# Fitting a nanobody to ribosomal protein L17

How does a binder grip a surface where opposite charges sit side by side? This site on 50S ribosomal protein L17 mixes aspartates and glutamates with lysine and arginine across helices and loops, and offers little hydrophobic surface. A charged side chain can meet a partner and a repelling neighbor at once.

The target sequence: MAKLGRTKDQREALVKNQCRDLLLKEKIKTTLAKAKKTQKFCEKIVTKAKDDDQSTRRELRRHFKQETVEKAIELGQRYRDREGGYTRVLKMGPRRSDGAEIAVIELV

The starting nanobody: QVQLVESGGGLVQAGGSLRLSCAASGRDSSRLNMGWFRQAPGKEREFVAAIGGYSGYTYYADSVKGRFTISRDNAKNTVYLQMNSLKPEDTAVYYCAANRKGRIRRTGAGTQYWGQGTQVTVSS

Modelled complex:
Amino acid sequence: MAKLGRTKDQREALVKNQCRDLLLKEKIKTTLAKAKKTQKFCEKIVTKAKDDDQSTRRELRRHFKQETVEKAIELGQRYRDREGGYTRVLKMGPRRSDGAEIAVIELV
Amino acid sequence: QVQLVESGGGLVQAGGSLRLSCAASGRDSSRLNMGWFRQAPGKEREFVAAIGGYSGYTYYADSVKGRFTISRDNAKNTVYLQMNSLKPEDTAVYYCAANRKGRIRRTGAGTQYWGQGTQVTVSS
């Protein structure tokens, strides 16, 4: 089902921006649906970042500026011995303004 | 083509030290992800230590932490393993490992290049 109000490019940009924020801040608050999508993308980034070589760094620069790439590499080393599960999503209940289910996503 | 040449193995008494070297040469042999594995007679090959080609991050097997130090001289394209406080159980053939892409995994899976090995024997 297509998302109302956003194009594919806009949805991908949202996920990338939230992933950047999650990597840099290690904890973000967003809607549950966005948290789940961001979690999937961000865990792929951390898994890829375990392989700190020129090819990997070039690939990450397609998504992120240098500061975020360096943080991703650091996280890849932090979680080097963990097979996935680098993040958790905590449900925070509906937001009063519009009822949207809110969640916190954070690094473990 | 990457070639890895180990050196520095030998016989040493328990408590002693050795320094192993692994020189990388060949096309695109700079800044490889590199590490060391070892294999004792009758045992499976096991991970010892690794160092990232670009990051310089190091990681070690629990059995050698605090005793062994991996380092690199980028000008010489050479990785070193300083082995201190050697024990008889460190006796093994030590193999240099390298990848152009991907980290050196503790299992050794996906390792692109291997050296021929250098013998380390620690007498009691």

Numbering runs sequentially along each chain, with no antibody scheme. All structures and binding changes here are computed predictions, not observations. Each variant is compared with the working design, the best so far, and mutations always belong to the binder.

## Lys101Tyr/Arg103Lys

Is there any binding penalty from Lys101Tyr/Arg103Lys? Yes, a large one is predicted, so the starting design stays. In CDR3, Lys101 grazed the target's Asp53 and Ser55, while Arg103 formed a salt bridge with Asp51 close to the like-charged Lys50. The variant has no reliable pose, though removing a positive charge near aspartates is a plausible cost.

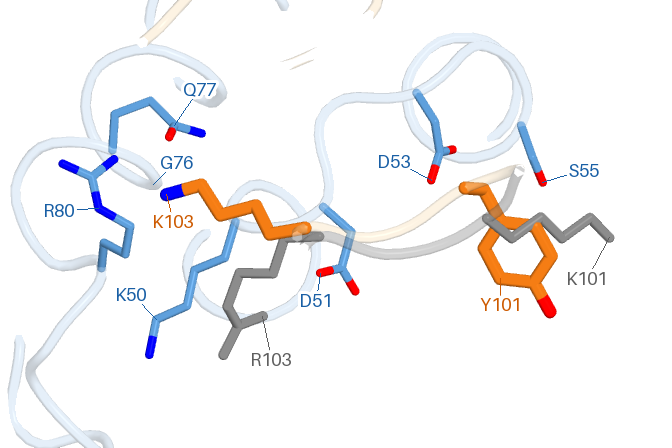
Lys101Tyr/Arg103Lys laid onto the earlier pose near target Lys50, Asp51 and Asp53, with old side chains gray, new ones orange and target residues blue. Each close-up shows one of several predicted models, with close polar atoms joined by dashes; a bond that most other predictions lack is treated as absent in the text.

## Tyr57Ile/Arg103Val

Would the nanobody bind better or worse after Tyr57Ile/Arg103Val? Better, by prediction, and this becomes the working design. Val103 gives up the salt bridge to target Asp51 but packs against Lys50, Gln77 and Arg80, and hydrogen-bonds to Lys50 backbone to backbone. Relief of charge repulsion may help. In CDR2, Ile57 touches target Glu74 and Gln77, where tyrosine touched Ile73 and Gln77. The binder's Lys101 also settles against the aspartate loop, while Gly102 loses a backbone hydrogen bond.

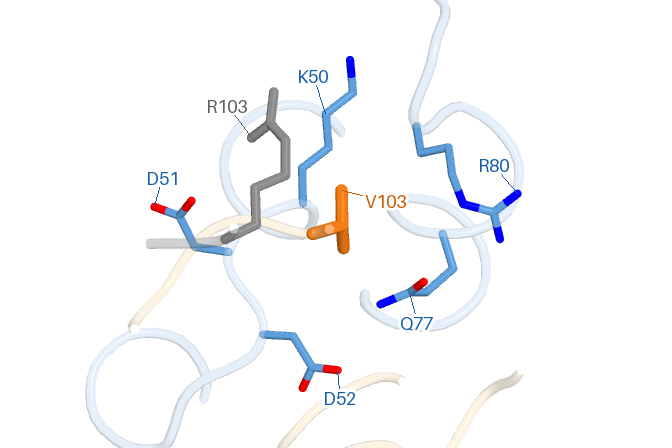
Arg103Val with target Lys50, Asp51, Gln77 and Arg80.

## Ile57Leu/Lys101Asn

What is the call on Ile57Leu/Lys101Asn: keep, cut or indifferent? Cut; predicted binding worsens. Leu57 retains isoleucine's contacts. Asn101 keeps the backbone hydrogen bond to target Asp52 but no longer touches Asp53, perhaps because it is shorter and uncharged. Target Gln77 gains contacts with the binder's Thr58 and Tyr59 but loses Val103.

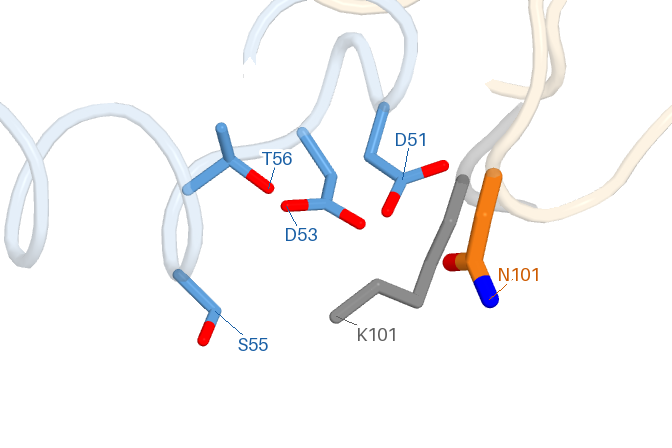
Lys101Asn with target Asp51, Asp53 and Ser55.

## Gly102Leu/Ile104Val/Arg106Lys

Does Gly102Leu/Ile104Val/Arg106Lys hurt binding? Yes, badly in the model, and it is dropped. Gly102 and Ile104 made only glancing contact, whereas Arg106 packed against target Asp81 and formed a salt bridge with it. Lysine keeps the charge but lacks arginine's broad hydrogen-bonding head. With no dependable pose, the loss cannot be assigned to one mutation.

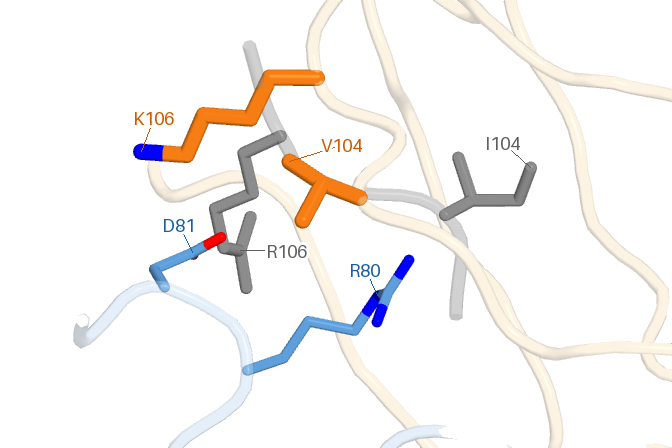
Arg106Lys and Ile104Val with target Arg80 and Asp81.

## Gly52Tyr/Ile57Thr

Should Gly52Tyr/Ile57Thr be a priority for making? No; predicted binding falls sharply, and no convincing pose emerges. The binder's Gly52 lay just beside target Asp52 and Gln77, where a ring may not fit. Threonine also puts a hydroxyl where Ile57 offered hydrocarbon to Glu74 and Gln77.

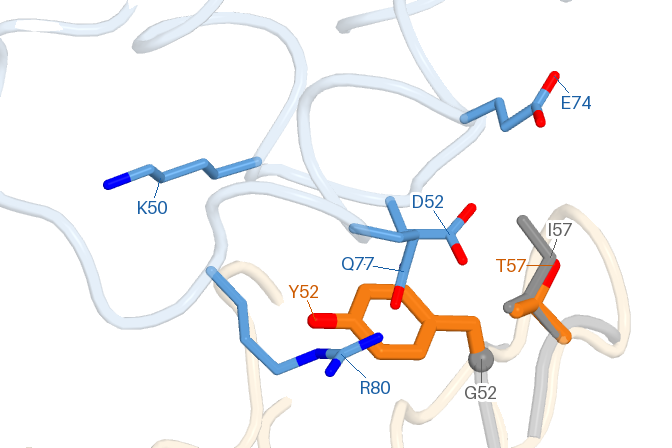
Gly52Tyr/Ile57Thr laid onto the earlier pose near target Asp52, Glu74 and Gln77.

## Gly102Arg/Gly110Lys

Does Gly102Arg/Gly110Lys carry a binding penalty? None; the model predicts a bonus, and both mutations join the working design. Where glycine hardly reached the target, Arg102 lies along Lys50 and forms a salt bridge with Asp51. Position 110 makes no steady contact before or after, so arginine is the likelier contributor, although it is not tested alone.

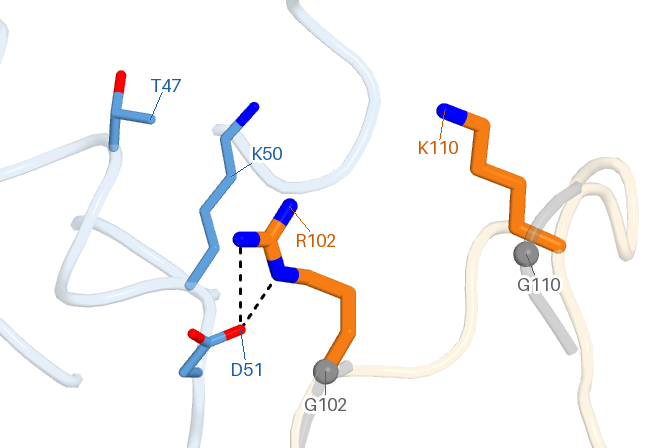
Gly102Arg/Gly110Lys with target Thr47, Lys50 and Asp51.

## Gly52Ile/Tyr59Ser

Is binding better or worse after Gly52Ile/Tyr59Ser? Apparently much worse: the model finds no reliable pose, and the variant is discarded. Serine removes the ring that rested on target Arg80. Both bulky replacements for the binder's Gly52 accompany a lost pose, which suggests limited room, though each comes with another mutation.

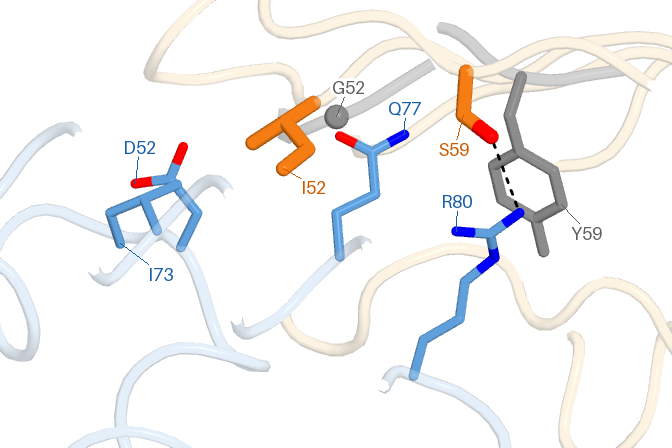
Gly52Ile/Tyr59Ser with target Asp52, Gln77 and Arg80.

## Arg102Gly/Val103Thr

Keep, cut or stay indifferent to Arg102Gly/Val103Thr? Cut; computed binding drops steeply. Gly102 surrenders the salt bridge to target Asp51 and the packing on Lys50, and the binder's Lys101 loses a hydrogen bond to target Ser55. Thr103 preserves valine's contacts and adds a hydrogen bond to Gln77, which apparently cannot compensate.

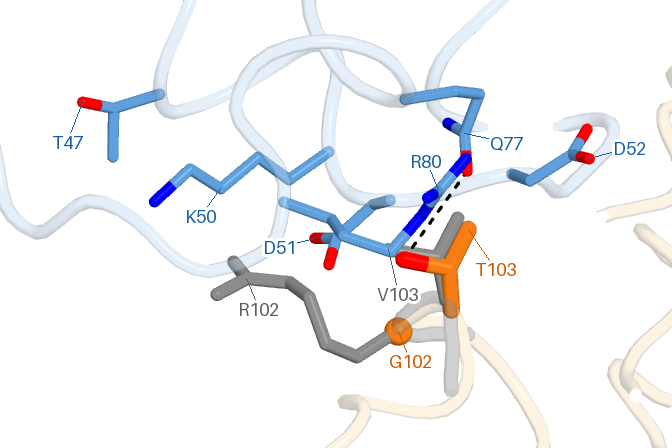
Arg102Gly/Val103Thr with target Lys50, Asp51 and Gln77.

## Arg102Gly/Ala109Lys/Thr111Val

Is Arg102Gly/Ala109Lys/Thr111Val harmful to binding? Yes, it is predicted to hurt and is set aside. The salt bridge to target Asp51 disappears, while positions 109 and 111 have no steady target contact in either form. Lys109 restores the net charge, so the placement of a charge seems to matter more than the total.

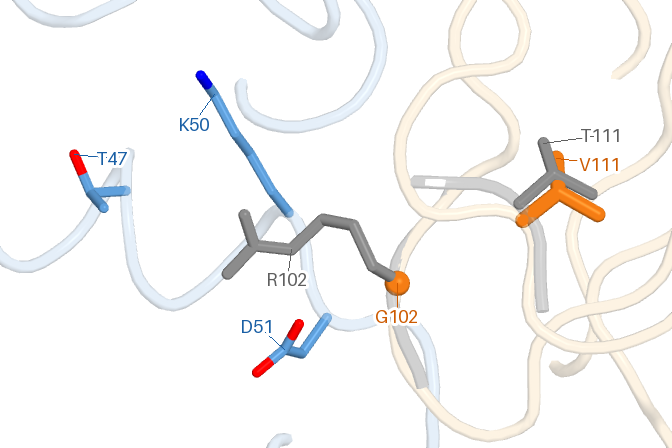
Arg102Gly and Thr111Val with target Thr47, Lys50 and Asp51.

## Tyr54His/Ser55Tyr/Tyr59Gln

Does Tyr54His/Ser55Tyr/Tyr59Gln deserve priority? Not particularly; predicted binding is about the same, and the working design stands. His54 loses packing on target Asp52 and Arg57 but gains a backbone hydrogen bond to Asp52. Tyr55 trades serine's side-chain bond to Asp52 for packing on Asp52, Arg57 and Ile73, plus a bond to Arg57's backbone. Gln59 still touches Arg80. Gains and losses, including some in CDR3, appear to cancel.

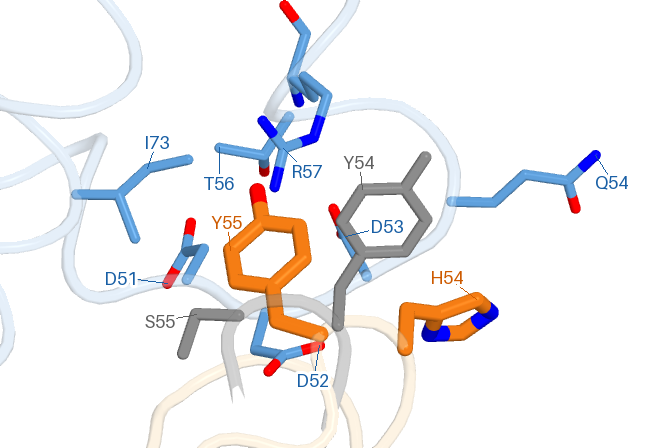
Ser55Tyr and Tyr54His with target Asp52, Asp53, Gln54, Arg57 and Ile73.

## Tyr59Glu/Ile104Leu/Thr107Ser

Is there a binding cost to Tyr59Glu/Ile104Leu/Thr107Ser? No, a gain is predicted, making this the working design. Glu59 packs on target Arg80 as tyrosine did, and its opposite charge may help, although no salt bridge appears. Leu104 turns a faint contact into a backbone hydrogen bond to Arg80, while Ser107 only brushes Asp81. The binder's Arg106 no longer crowds the like-charged Arg80, and Ile57 reaches target Ile73. The credit cannot be divided.

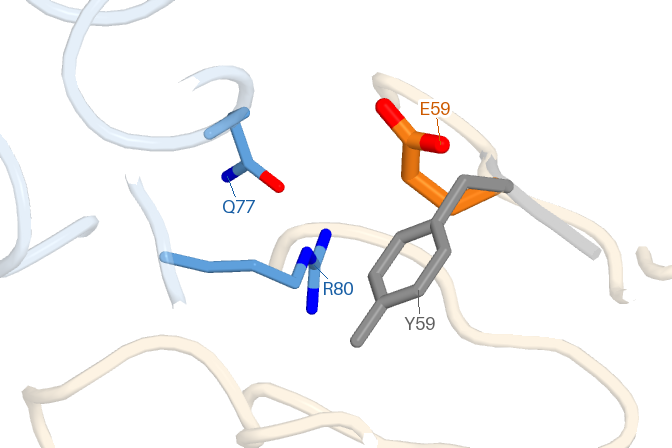
Tyr59Glu with target Gln77 and Arg80.

## Gly53Trp/Arg102His

Would Gly53Trp/Arg102His leave binding better or worse? Far worse, the model says, so it is dropped. His102 still touches target Lys50 but, being shorter and mostly neutral, forms no salt bridge with Asp51. Trp53, like glycine, only skims target Asp52, so its bulk buys no packing. The binder's Lys101 also loses its bond to target Ser55.

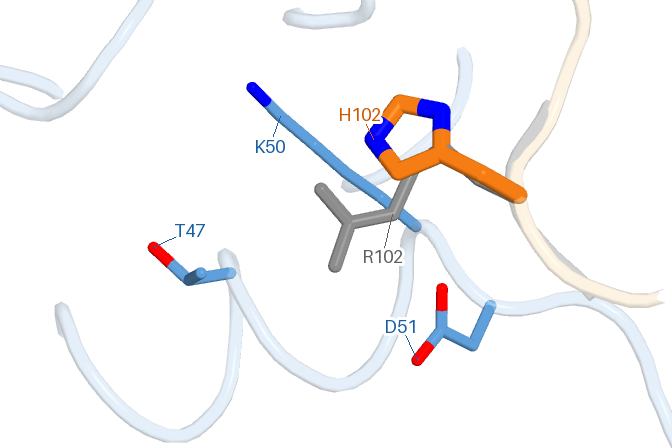
Arg102His with target Thr47, Lys50 and Asp51.

## Ser55Lys/Leu104Pro/Arg105Phe

What is the verdict on Ser55Lys/Leu104Pro/Arg105Phe: keep, cut or indifferent? Cut; predicted binding is far poorer, with no trustworthy pose. The binder's Ser55 hydrogen-bonded to target Asp52, Leu104's backbone to Arg80, and Arg105 paired with Glu83. Lysine may be repelled by target Arg57, proline constrains the backbone, and phenylalanine cannot form a salt bridge. Any could contribute.

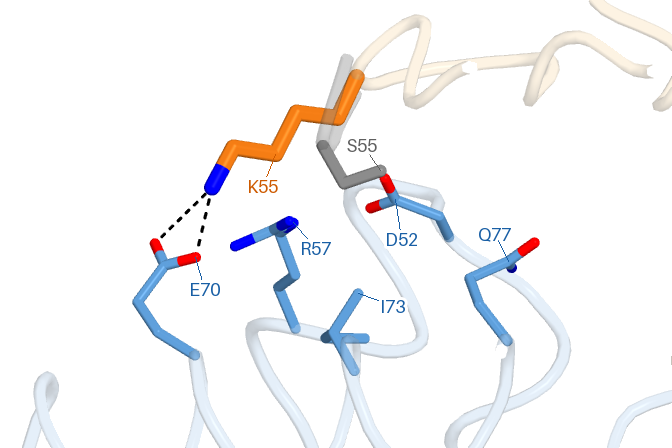
Ser55Lys with target Asp52, Arg57 and Glu70.

## Leu104Thr/Arg105Tyr

Does binding suffer with Leu104Thr/Arg105Tyr? Yes, it is expected to weaken, so neither mutation is kept. Thr104 retains the backbone hydrogen bond to target Arg80. Tyr105 replaces the Glu83 salt bridge with only faint contacts, making the missing charge the likelier cause. The binder's Ile57 also slips off target Ile73.

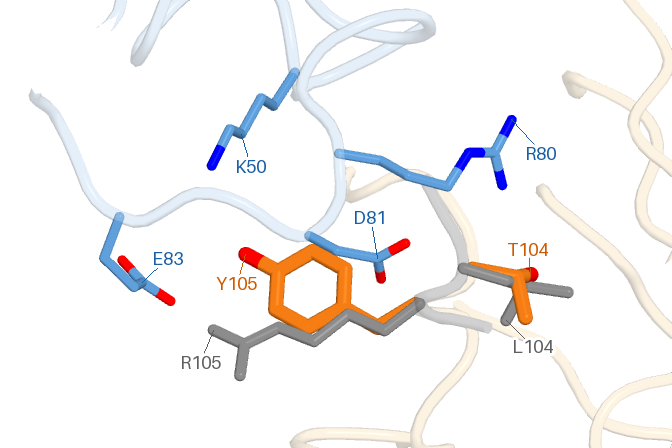
Leu104Thr/Arg105Tyr with target Lys50, Arg80, Asp81 and Glu83.

## Tyr54Phe/Arg102Gly

Should Tyr54Phe/Arg102Gly move up the list to make? No, move it down; modelled binding falls a long way. Phe54 keeps tyrosine's packing on target Asp53, Gln54 and Arg57 and adds Asp52. The likelier trouble is Gly102, which forfeits the Asp51 salt bridge. The neighboring Lys101 also loses packing on target Asp53 and its bond to Ser55.

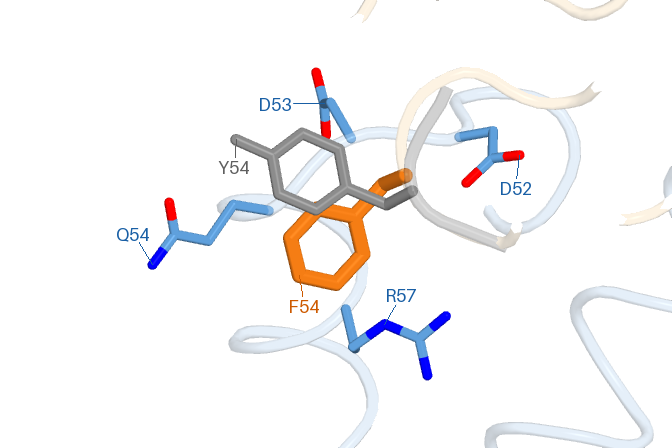
Tyr54Phe with target Asp52, Asp53, Gln54 and Arg57.

## Gly53Ser/Ser55Gln/Lys101Arg

Is a binding penalty attached to Gly53Ser/Ser55Gln/Lys101Arg? Yes, a heavy one is predicted, and the variant is dropped. Ser53 gains hydrogen bonds to target Asp52, while Gln55 leaves Asp52 for Arg57, Glu70 and Ile73. Arg101 keeps lysine's salt bridge to Asp53 and switches its hydrogen bond from target Ser55 to Thr56. The binder's Ile57 loses Ile73, but these contacts do not explain so large a drop.

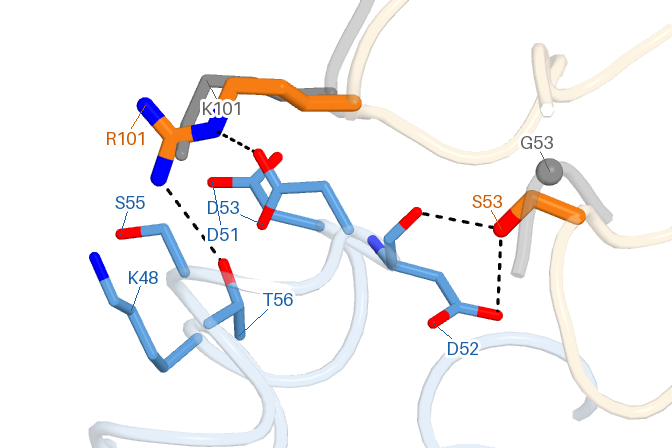
Lys101Arg and Gly53Ser with target Asp52, Asp53, Ser55 and Thr56.

## Ile57Tyr/Arg102Met

Would the nanobody bind more or less tightly with Ile57Tyr/Arg102Met? Less tightly, by prediction, so the working design stays. Tyr57 touches target Ile73, Glu74 and Gln77, just as isoleucine did. Met102 is long but uncharged and scarcely meets Lys50 or Asp51, and the binder's Val103 loses packing on Lys50. Length alone seems no substitute for arginine's charge.

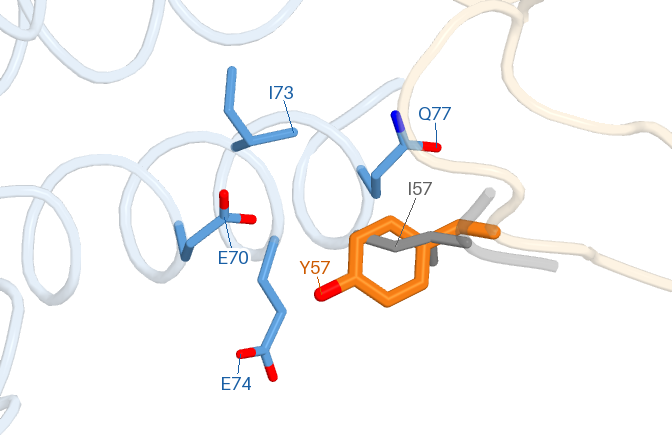
Ile57Tyr with target Ile73, Glu74 and Gln77.

## What this target wants

The best design carries Tyr57Ile, Tyr59Glu, Gly102Arg, Arg103Val, Ile104Leu, Thr107Ser and Gly110Lys. It is predicted to bind far better than the start, with a confidently modelled interface.

Its sequence: QVQLVESGGGLVQAGGSLRLSCAASGRDSSRLNMGWFRQAPGKEREFVAAIGGYSGITEYADSVKGRFTISRDNAKNTVYLQMNSLKPEDTAVYYCAANRKRVLRRSGAKTQYWGQGTQVTVSS

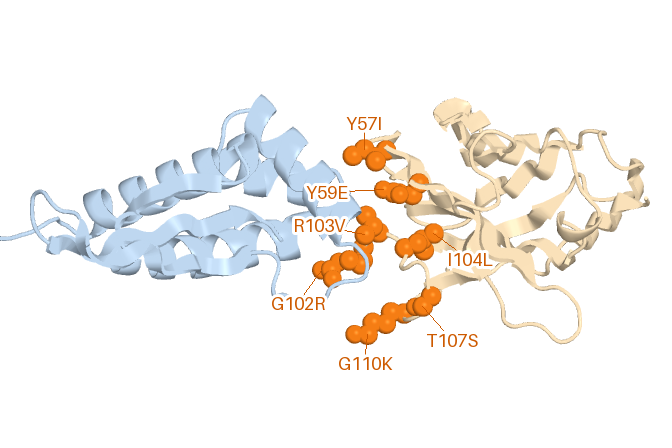
The final complex, with the target pale blue, the binder pale orange and side chains that differ from the start as orange spheres.

The predictions favor positive CDR3 side chains placed against particular target carboxylates: Lys101 at Asp53, Arg102 at Asp51 and Arg105 at Glu83. The case for Arg102 is strongest, since every variant replacing it fares worse, although always alongside other mutations. Between target Lys50 and Arg80, they favor a compact, neutral Val103. The binder's Leu104 and Arg106 add backbone hydrogen bonds to target Arg80 and Asp81.

In CDR2, the favored design has a ring at 54 over target Asp53, Gln54 and Arg57, a hydrogen-bonding serine at 55 beside Asp52, a hydrophobic Ile57 on the helix bearing Ile73 and Gln77, and an acidic Glu59 beside Arg80. Positions 54, 55 and 59 tolerate at least one other combination.

The predictions argue against enlarging the binder's Gly52 or Gly53, removing the charges at 101, 102 or 105, and counting on extra hydrogen bonds or a distant charge to replace a well-placed salt bridge.